The starting design is a helical minibinder of 63 residues that lays its third helix across a DUF6894 family protein from an unclassified Mesorhizobium. All structures and binding effects here are computed predictions, and none was measured in a laboratory.

Target sequence: MPSYHFHVDDGALVPDVEGTELPDLHTARTEAVRAMGTMLADLGGDLVGGGHTWMMHVTDAANVLLFSLTFSSIVPAGKVTFLPEDQVSVAPVPGDL

Starting binder sequence: MEKIRKELEEIFEENKDNEQPLLEAEKELKKELIAEGASPEELVELMVIVLKLIILMRRMKNN

The predicted pose of the binder on its target:
Amino acid sequence: MPSYHFHVDDGALVPDVEGTELPDLHTARTEAVRAMGTMLADLGGDLVGGGHTWMMHVTDAANVLLFSLTFSSIVPAGKVTFLPEDQVSVAPVPGDL
Amino acid sequence: MEKIRKELEEIFEENKDNEQPLLEAEKELKKELIAEGASPEELVELMVIVLKLIILMRRMKNN
């Protein structure tokens, strides 16, 4: 079975020196997505709150990059409204009208 | 996987300044899992446990 290496970079690299034997690239992609989802679910609040980018780089046994997964959370520096005003609910104006 | 998680958590508690004991333990535990016929999902779960502990360890240094 081919060997796949799942290198993680959360601001500093965690190299996967040993790798894992998986049957094919499809399995490697599926497990990479599962691993990223599990990591995000378990660390999500702490990972997201300060704005962060982390990546998973998957290589073969020859250290050739096959694909990368990226998560980014961005925290605005100041007040930013998101929806345009015409998408925000507005109560009717009371009055003699 | 519960026994493996507990072993890794003990190593983490004993080695909060050094990632190498966790990485060495992962290597040995992977060999054991492969010998027992572990699925791809189980092998990746081991990797995720170690990665989470390493990230926690780095976050503790930044505080």

Along helix 3, binder Met47, Val48, Leu51, Ile54 and Ile55 cover a largely nonpolar surface that includes target Phe6, Val8, Val14, Met39 and Leu43. From helix 2, binder Lys27 and Lys30 reach the target loop at Glu18 to Thr20. Each design is compared with the template, the best design so far.

## Design 1

Q: Verdict on P40L?

A: Strongly detrimental to predicted binding. Binder Pro40 rests against target Leu22, and with leucine the binder cannot be placed reliably. Proline may help define the start of helix 3 while fitting where a larger side chain cannot.

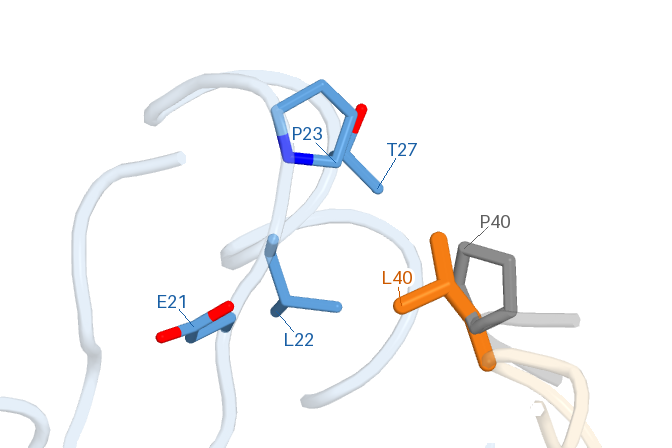
P40L is shown near target Glu21, Leu22, Pro23 and Thr27, with the old side chain gray, the new one orange and target residues blue. Each close-up shows one of several predicted models, with close polar atoms joined by dashes; the discussion ignores those that don't recur across predictions.

## Design 2

Q: May I ask whether E45D/K52E reduces the binder's hold?

A: No, the predicted hold becomes much firmer, and this becomes the template. Binder Asp45 forms a salt bridge with target Arg34, where Glu45 had no lasting partner. Binder Glu52 keeps lysine's contacts with target Met39 and Asp42 and adds Leu43, although a salt bridge to Asp42 gives way to like charges. This comparison alone cannot divide the credit.

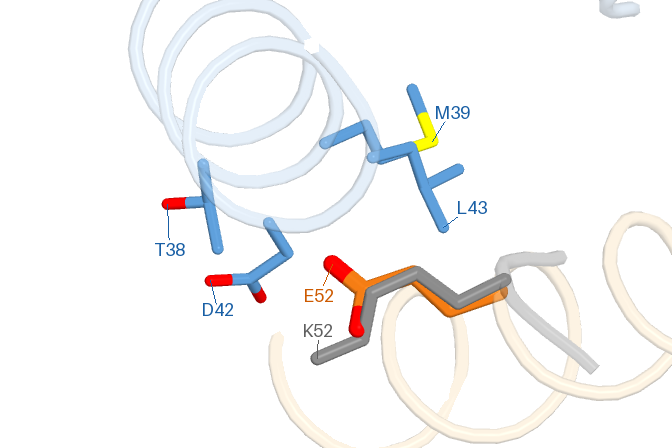
K52E is shown with target Thr38, Met39, Asp42 and Leu43.

## Design 3

Q: Could I55T give the binder a tighter hold?

A: No, a looser hold is predicted. Both side chains touch target Leu43 and Trp54, but the smaller, more polar threonine probably covers them less well.

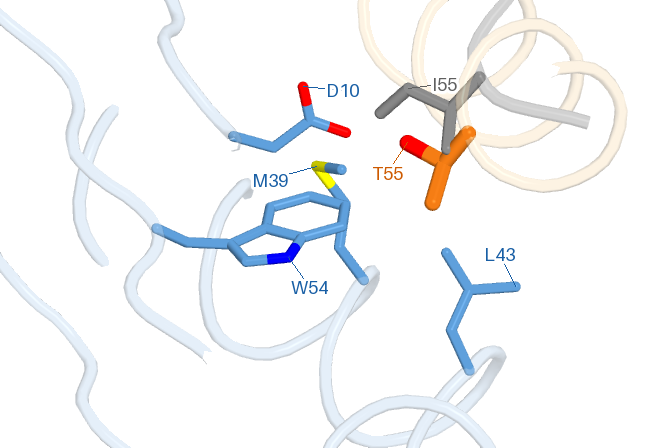
I55T is shown with target Asp10, Met39, Leu43 and Trp54.

## Design 4

Q: Verdict on D45Q?

A: Detrimental, by prediction. Neutral glutamine loses the salt bridge to target Arg34, and binder Glu41 loses its backbone hydrogen bond to that arginine. A negative charge at position 45 appears to secure this part of helix 3.

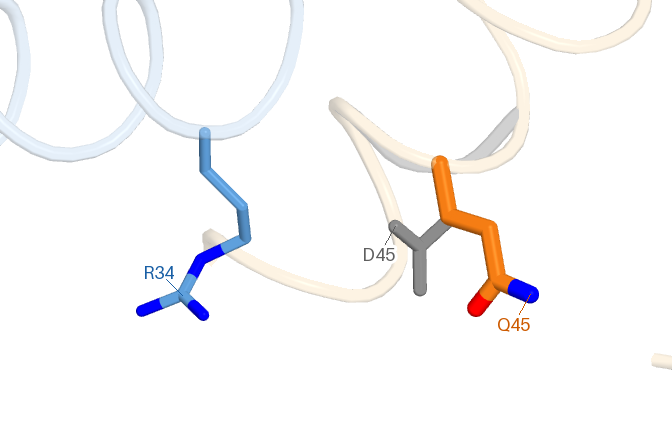
D45Q is shown beside target Arg34.

## Design 5

Q: Does P40I/V44H reduce how well the binder holds on?

A: Yes, the predicted hold is greatly reduced. Binder Pro40 and Val44 lie against target Leu22 and Glu31 respectively, whereas the variant settles into no dependable arrangement. Added bulk or the missing proline could be responsible, but neither substitution can be singled out.

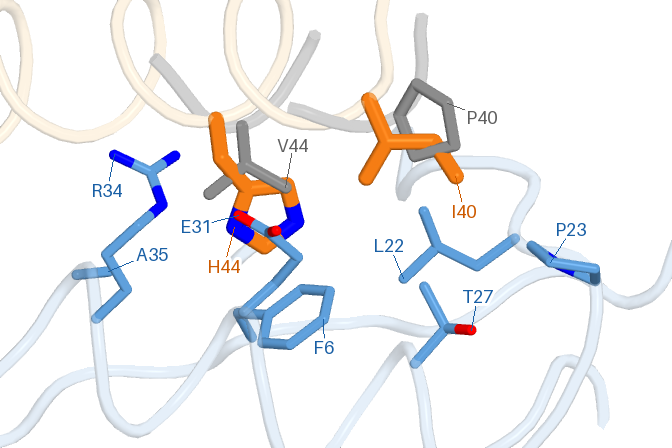
P40I/V44H is shown with target residues including Leu22, Thr27, Glu31 and Arg34.

## Design 6

Q: Could K30H tighten the hold?

A: No, the computed hold stays similar, and the template keeps lysine. Histidine still touches target Glu18 but drops the hydrogen bond to the Gly19 backbone. New contacts elsewhere, including binder Val44 with target Thr20, may compensate.

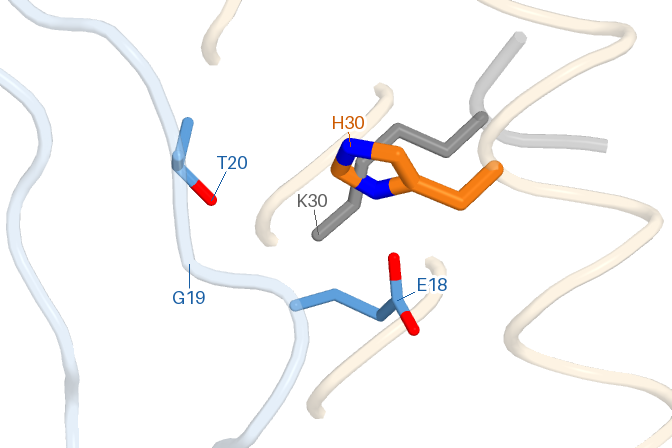
K30H is shown with target Glu18, Gly19 and Thr20.

## Design 7

Q: Verdict on E52A?

A: Predicted to be highly detrimental. Binder Glu52 spans target Met39, Asp42 and Leu43, while alanine only grazes Leu43. The lost packing apparently matters far more than relief from the nearby negative charge.

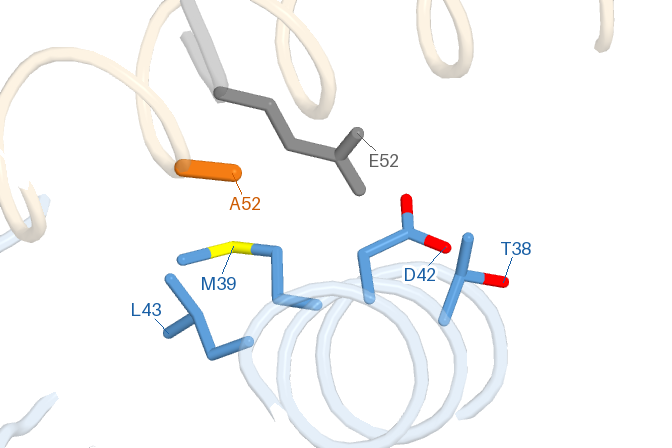
E52A is shown with target Thr38, Met39, Asp42 and Leu43.

## Design 8

Q: If I may ask, does E52K weaken the hold?

A: Yes, the modelled hold is reduced. The restored lysine touches target Asp42, here without a salt bridge, and misses Met39 and Leu43. Since binder Asp45 remains, this isolates a benefit of Glu52 that charge alone would not suggest.

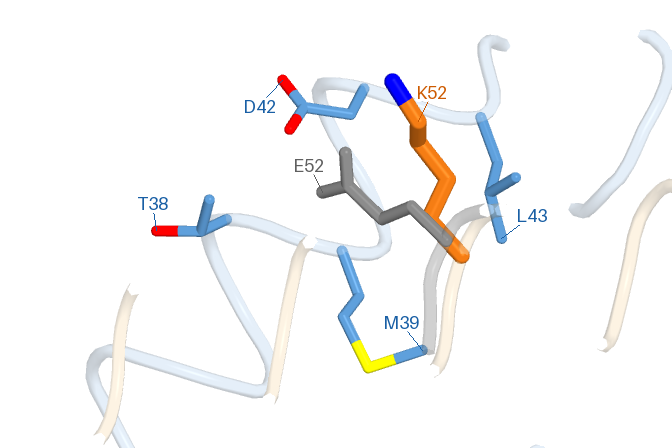
E52K is shown with target Thr38, Met39, Asp42 and Leu43.

## Design 9

Q: Could E52W give a tighter hold?

A: No, a much looser one is expected. Tryptophan touches target Asp42 and Leu43 but loses Met39, and binder Ile55 and Leu56 both come away from target Leu43. The broad ring may crowd out its neighbours.

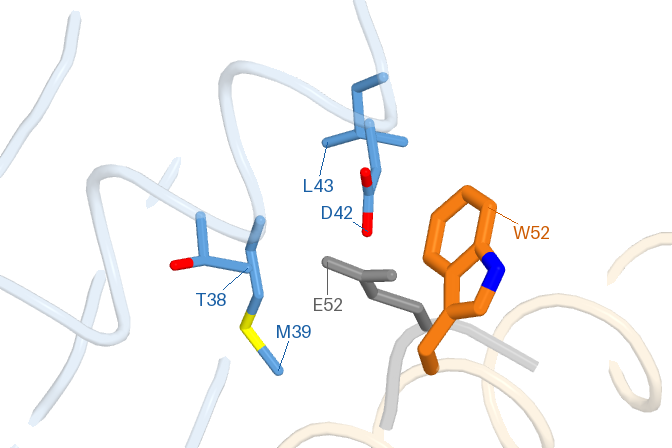
E52W is shown with target Thr38, Met39, Asp42 and Leu43.

## Design 10

Q: Verdict on L51M?

A: Beneficial in the prediction, so Met51 joins the template. It keeps leucine's contacts with target Val8, Val14 and Met39 and also reaches Asp16. Binder Val48 now meets target Met39, and binder Ile55 meets target Asp10, suggesting that flexible methionine lets the helix settle better.

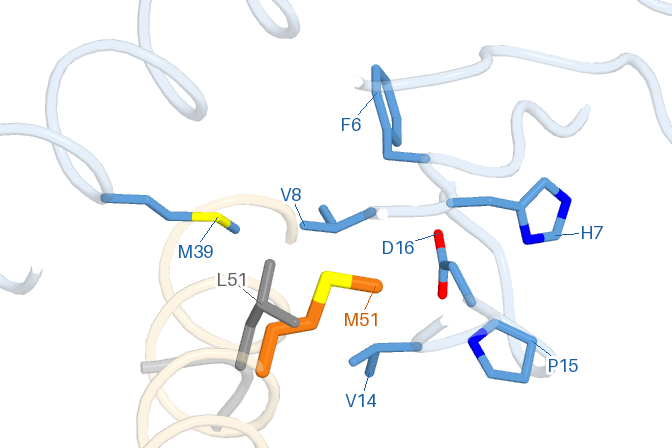
L51M is shown with target residues including Val8, Val14, Asp16 and Met39.

## Design 11

Q: Does I55S reduce the binder's hold?

A: Yes, the predicted hold weakens. Serine forms a hydrogen bond with target Asp10 but gives up isoleucine's packing against Leu43 and Trp54. Binder Glu52 and Leu56 also lose target Leu43. As with threonine, a small polar group seems a poor exchange for nonpolar bulk.

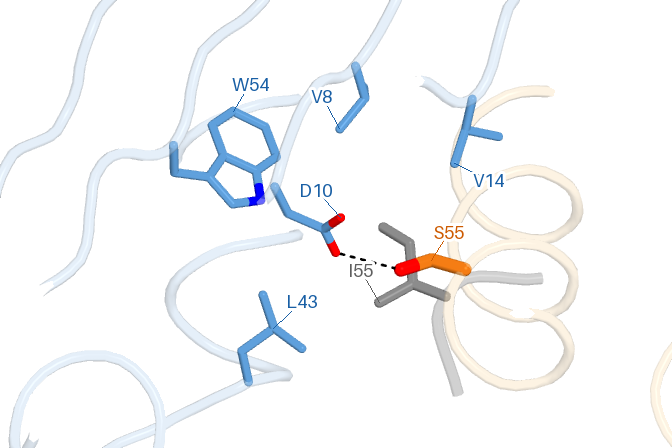
I55S is shown with target Val8, Asp10, Val14, Leu43 and Trp54.

## Design 12

Q: Could E26R give the binder a tighter hold?

A: Yes, a tighter hold is predicted, and Arg26 enters the template. On helix 2, binder Glu26 sits near the similarly charged target Asp16. Arginine turns that likely repulsion into a salt bridge, lies against target Glu18 and donates a hydrogen bond to the Gly19 backbone. Binder Lys30 also gains salt bridges with target Glu18 and Glu21.

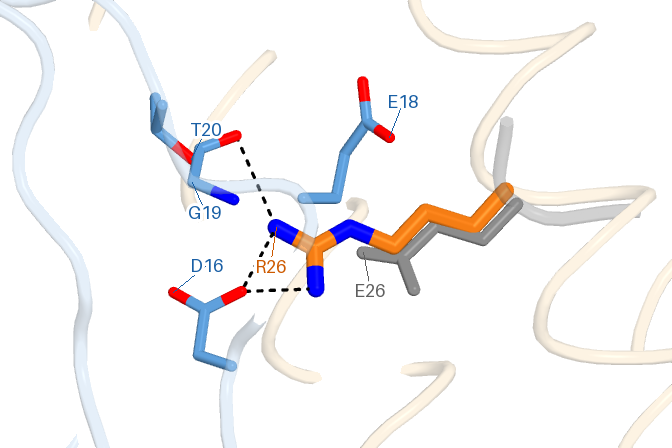
E26R is shown with target Asp16, Glu18, Gly19 and Thr20.

## Design 13

Q: Verdict on R26H?

A: Neutral, as computed, so arginine stays. Histidine keeps only the contact with target Glu18, while binder Lys27 and Met51 pick up contacts along the same loop. Removing the original glutamate may therefore matter more than making arginine's salt bridge.

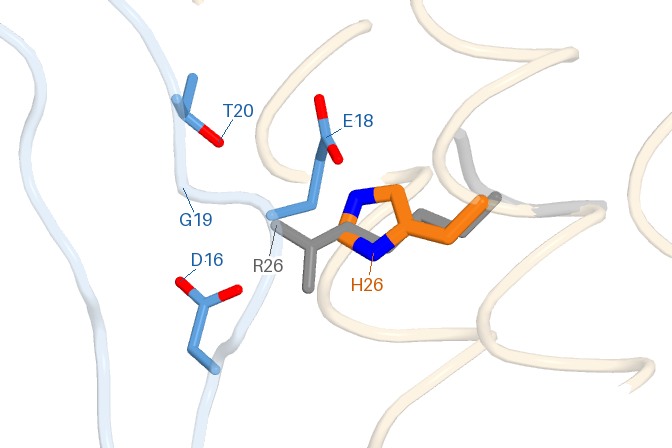
R26H is shown with target Asp16, Glu18, Gly19 and Thr20.

## Design 14

Q: May I ask whether K27R loosens the hold?

A: No, the predicted hold is essentially unaffected, and lysine stays. Arginine rests against target Glu18, which lysine only brushes. The charge is unchanged, and the extra contact seems to add little.

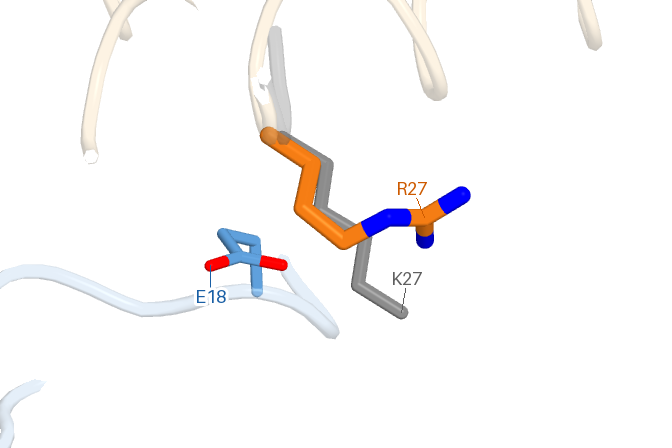
K27R is shown beside target Glu18.

## Design 15

Q: Could E41N tighten the hold?

A: No, the modelled hold stays similar, and the template keeps glutamate. Asparagine removes a like charge near target Glu31 but loses packing against Arg34, effects that may cancel. The backbone hydrogen bond to Arg34 survives.

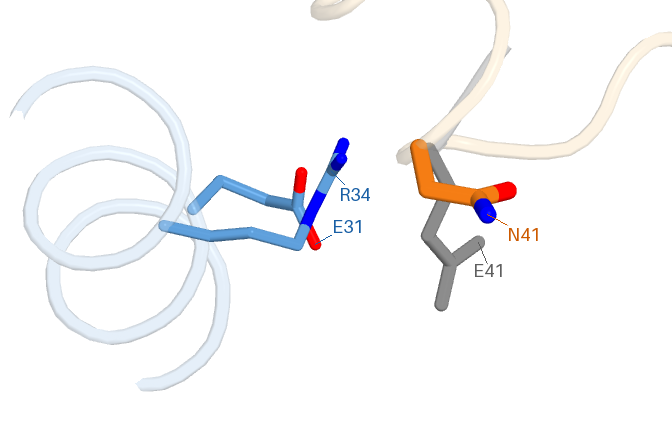
E41N is shown with target Glu31 and Arg34.

## Design 16

Q: Verdict on M51V?

A: Predicted to be neutral, so methionine stays. Valine touches the same target Val8, Val14 and Met39, so length seems unnecessary. The contacts do not explain why valine matches methionine when leucine falls short.

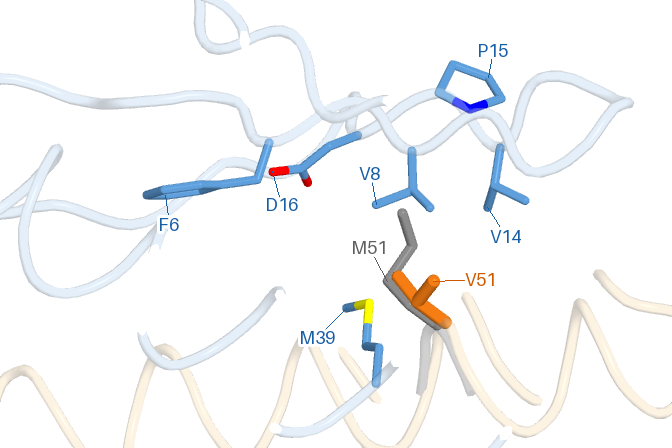
M51V is shown with target residues including Phe6, Val8, Val14 and Met39.

## Design 17

Q: Does V44R reduce how well the binder holds on?

A: Yes, the predicted hold drops sharply. Valine fits against target Leu22 and Glu31. Arginine gains a salt bridge with Glu31 but leaves Leu22 and brings positive charge close to target Arg34. Binder Arg26 also exchanges its loop contacts for others, suggesting that the long side chain disturbs the wider fit.

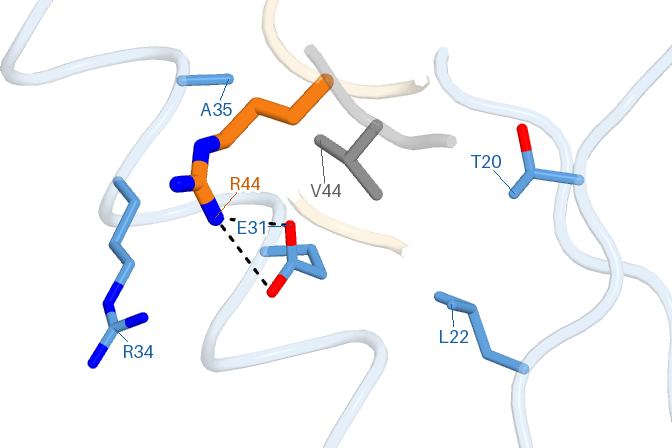
V44R is shown with target Thr20, Leu22, Glu31, Arg34 and Ala35.

## The binder and its target

The best design overall carries E26R/E45D/L51M/K52E and is predicted to bind far better than the start, with a confidently modelled interface.

Its sequence: MEKIRKELEEIFEENKDNEQPLLEARKELKKELIAEGASPEELVDLMVIVMELIILMRRMKNN

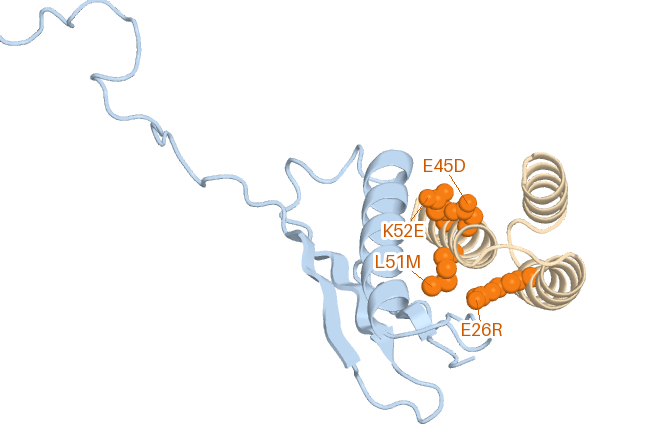
The whole complex is shown with the target pale blue, the binder pale orange and the side chains that differ from the start as orange spheres.

The predictions favor a nonpolar face on helix 3, with binder Met47, Val48, Ile54 and Leu56 around methionine or valine at 51 and isoleucine at 55. Beside that face, they favor aspartate at 45 to pair with target Arg34, and glutamate at 52 to lie across target Met39, Asp42 and Leu43. On helix 2, arginine or histidine at 26 suits the target's acidic loop, while binder positions 27, 30 and 41 tolerate the substitutions tried.

They also favor keeping binder Pro40 and Val44 compact. The choices to avoid are leucine at 40, arginine at 44, glutamate at 26, glutamine at 45, small polar residues at 55, and alanine, lysine or tryptophan at 52. Against this target, a new salt bridge or hydrogen bond does not appear to repay the loss of good packing.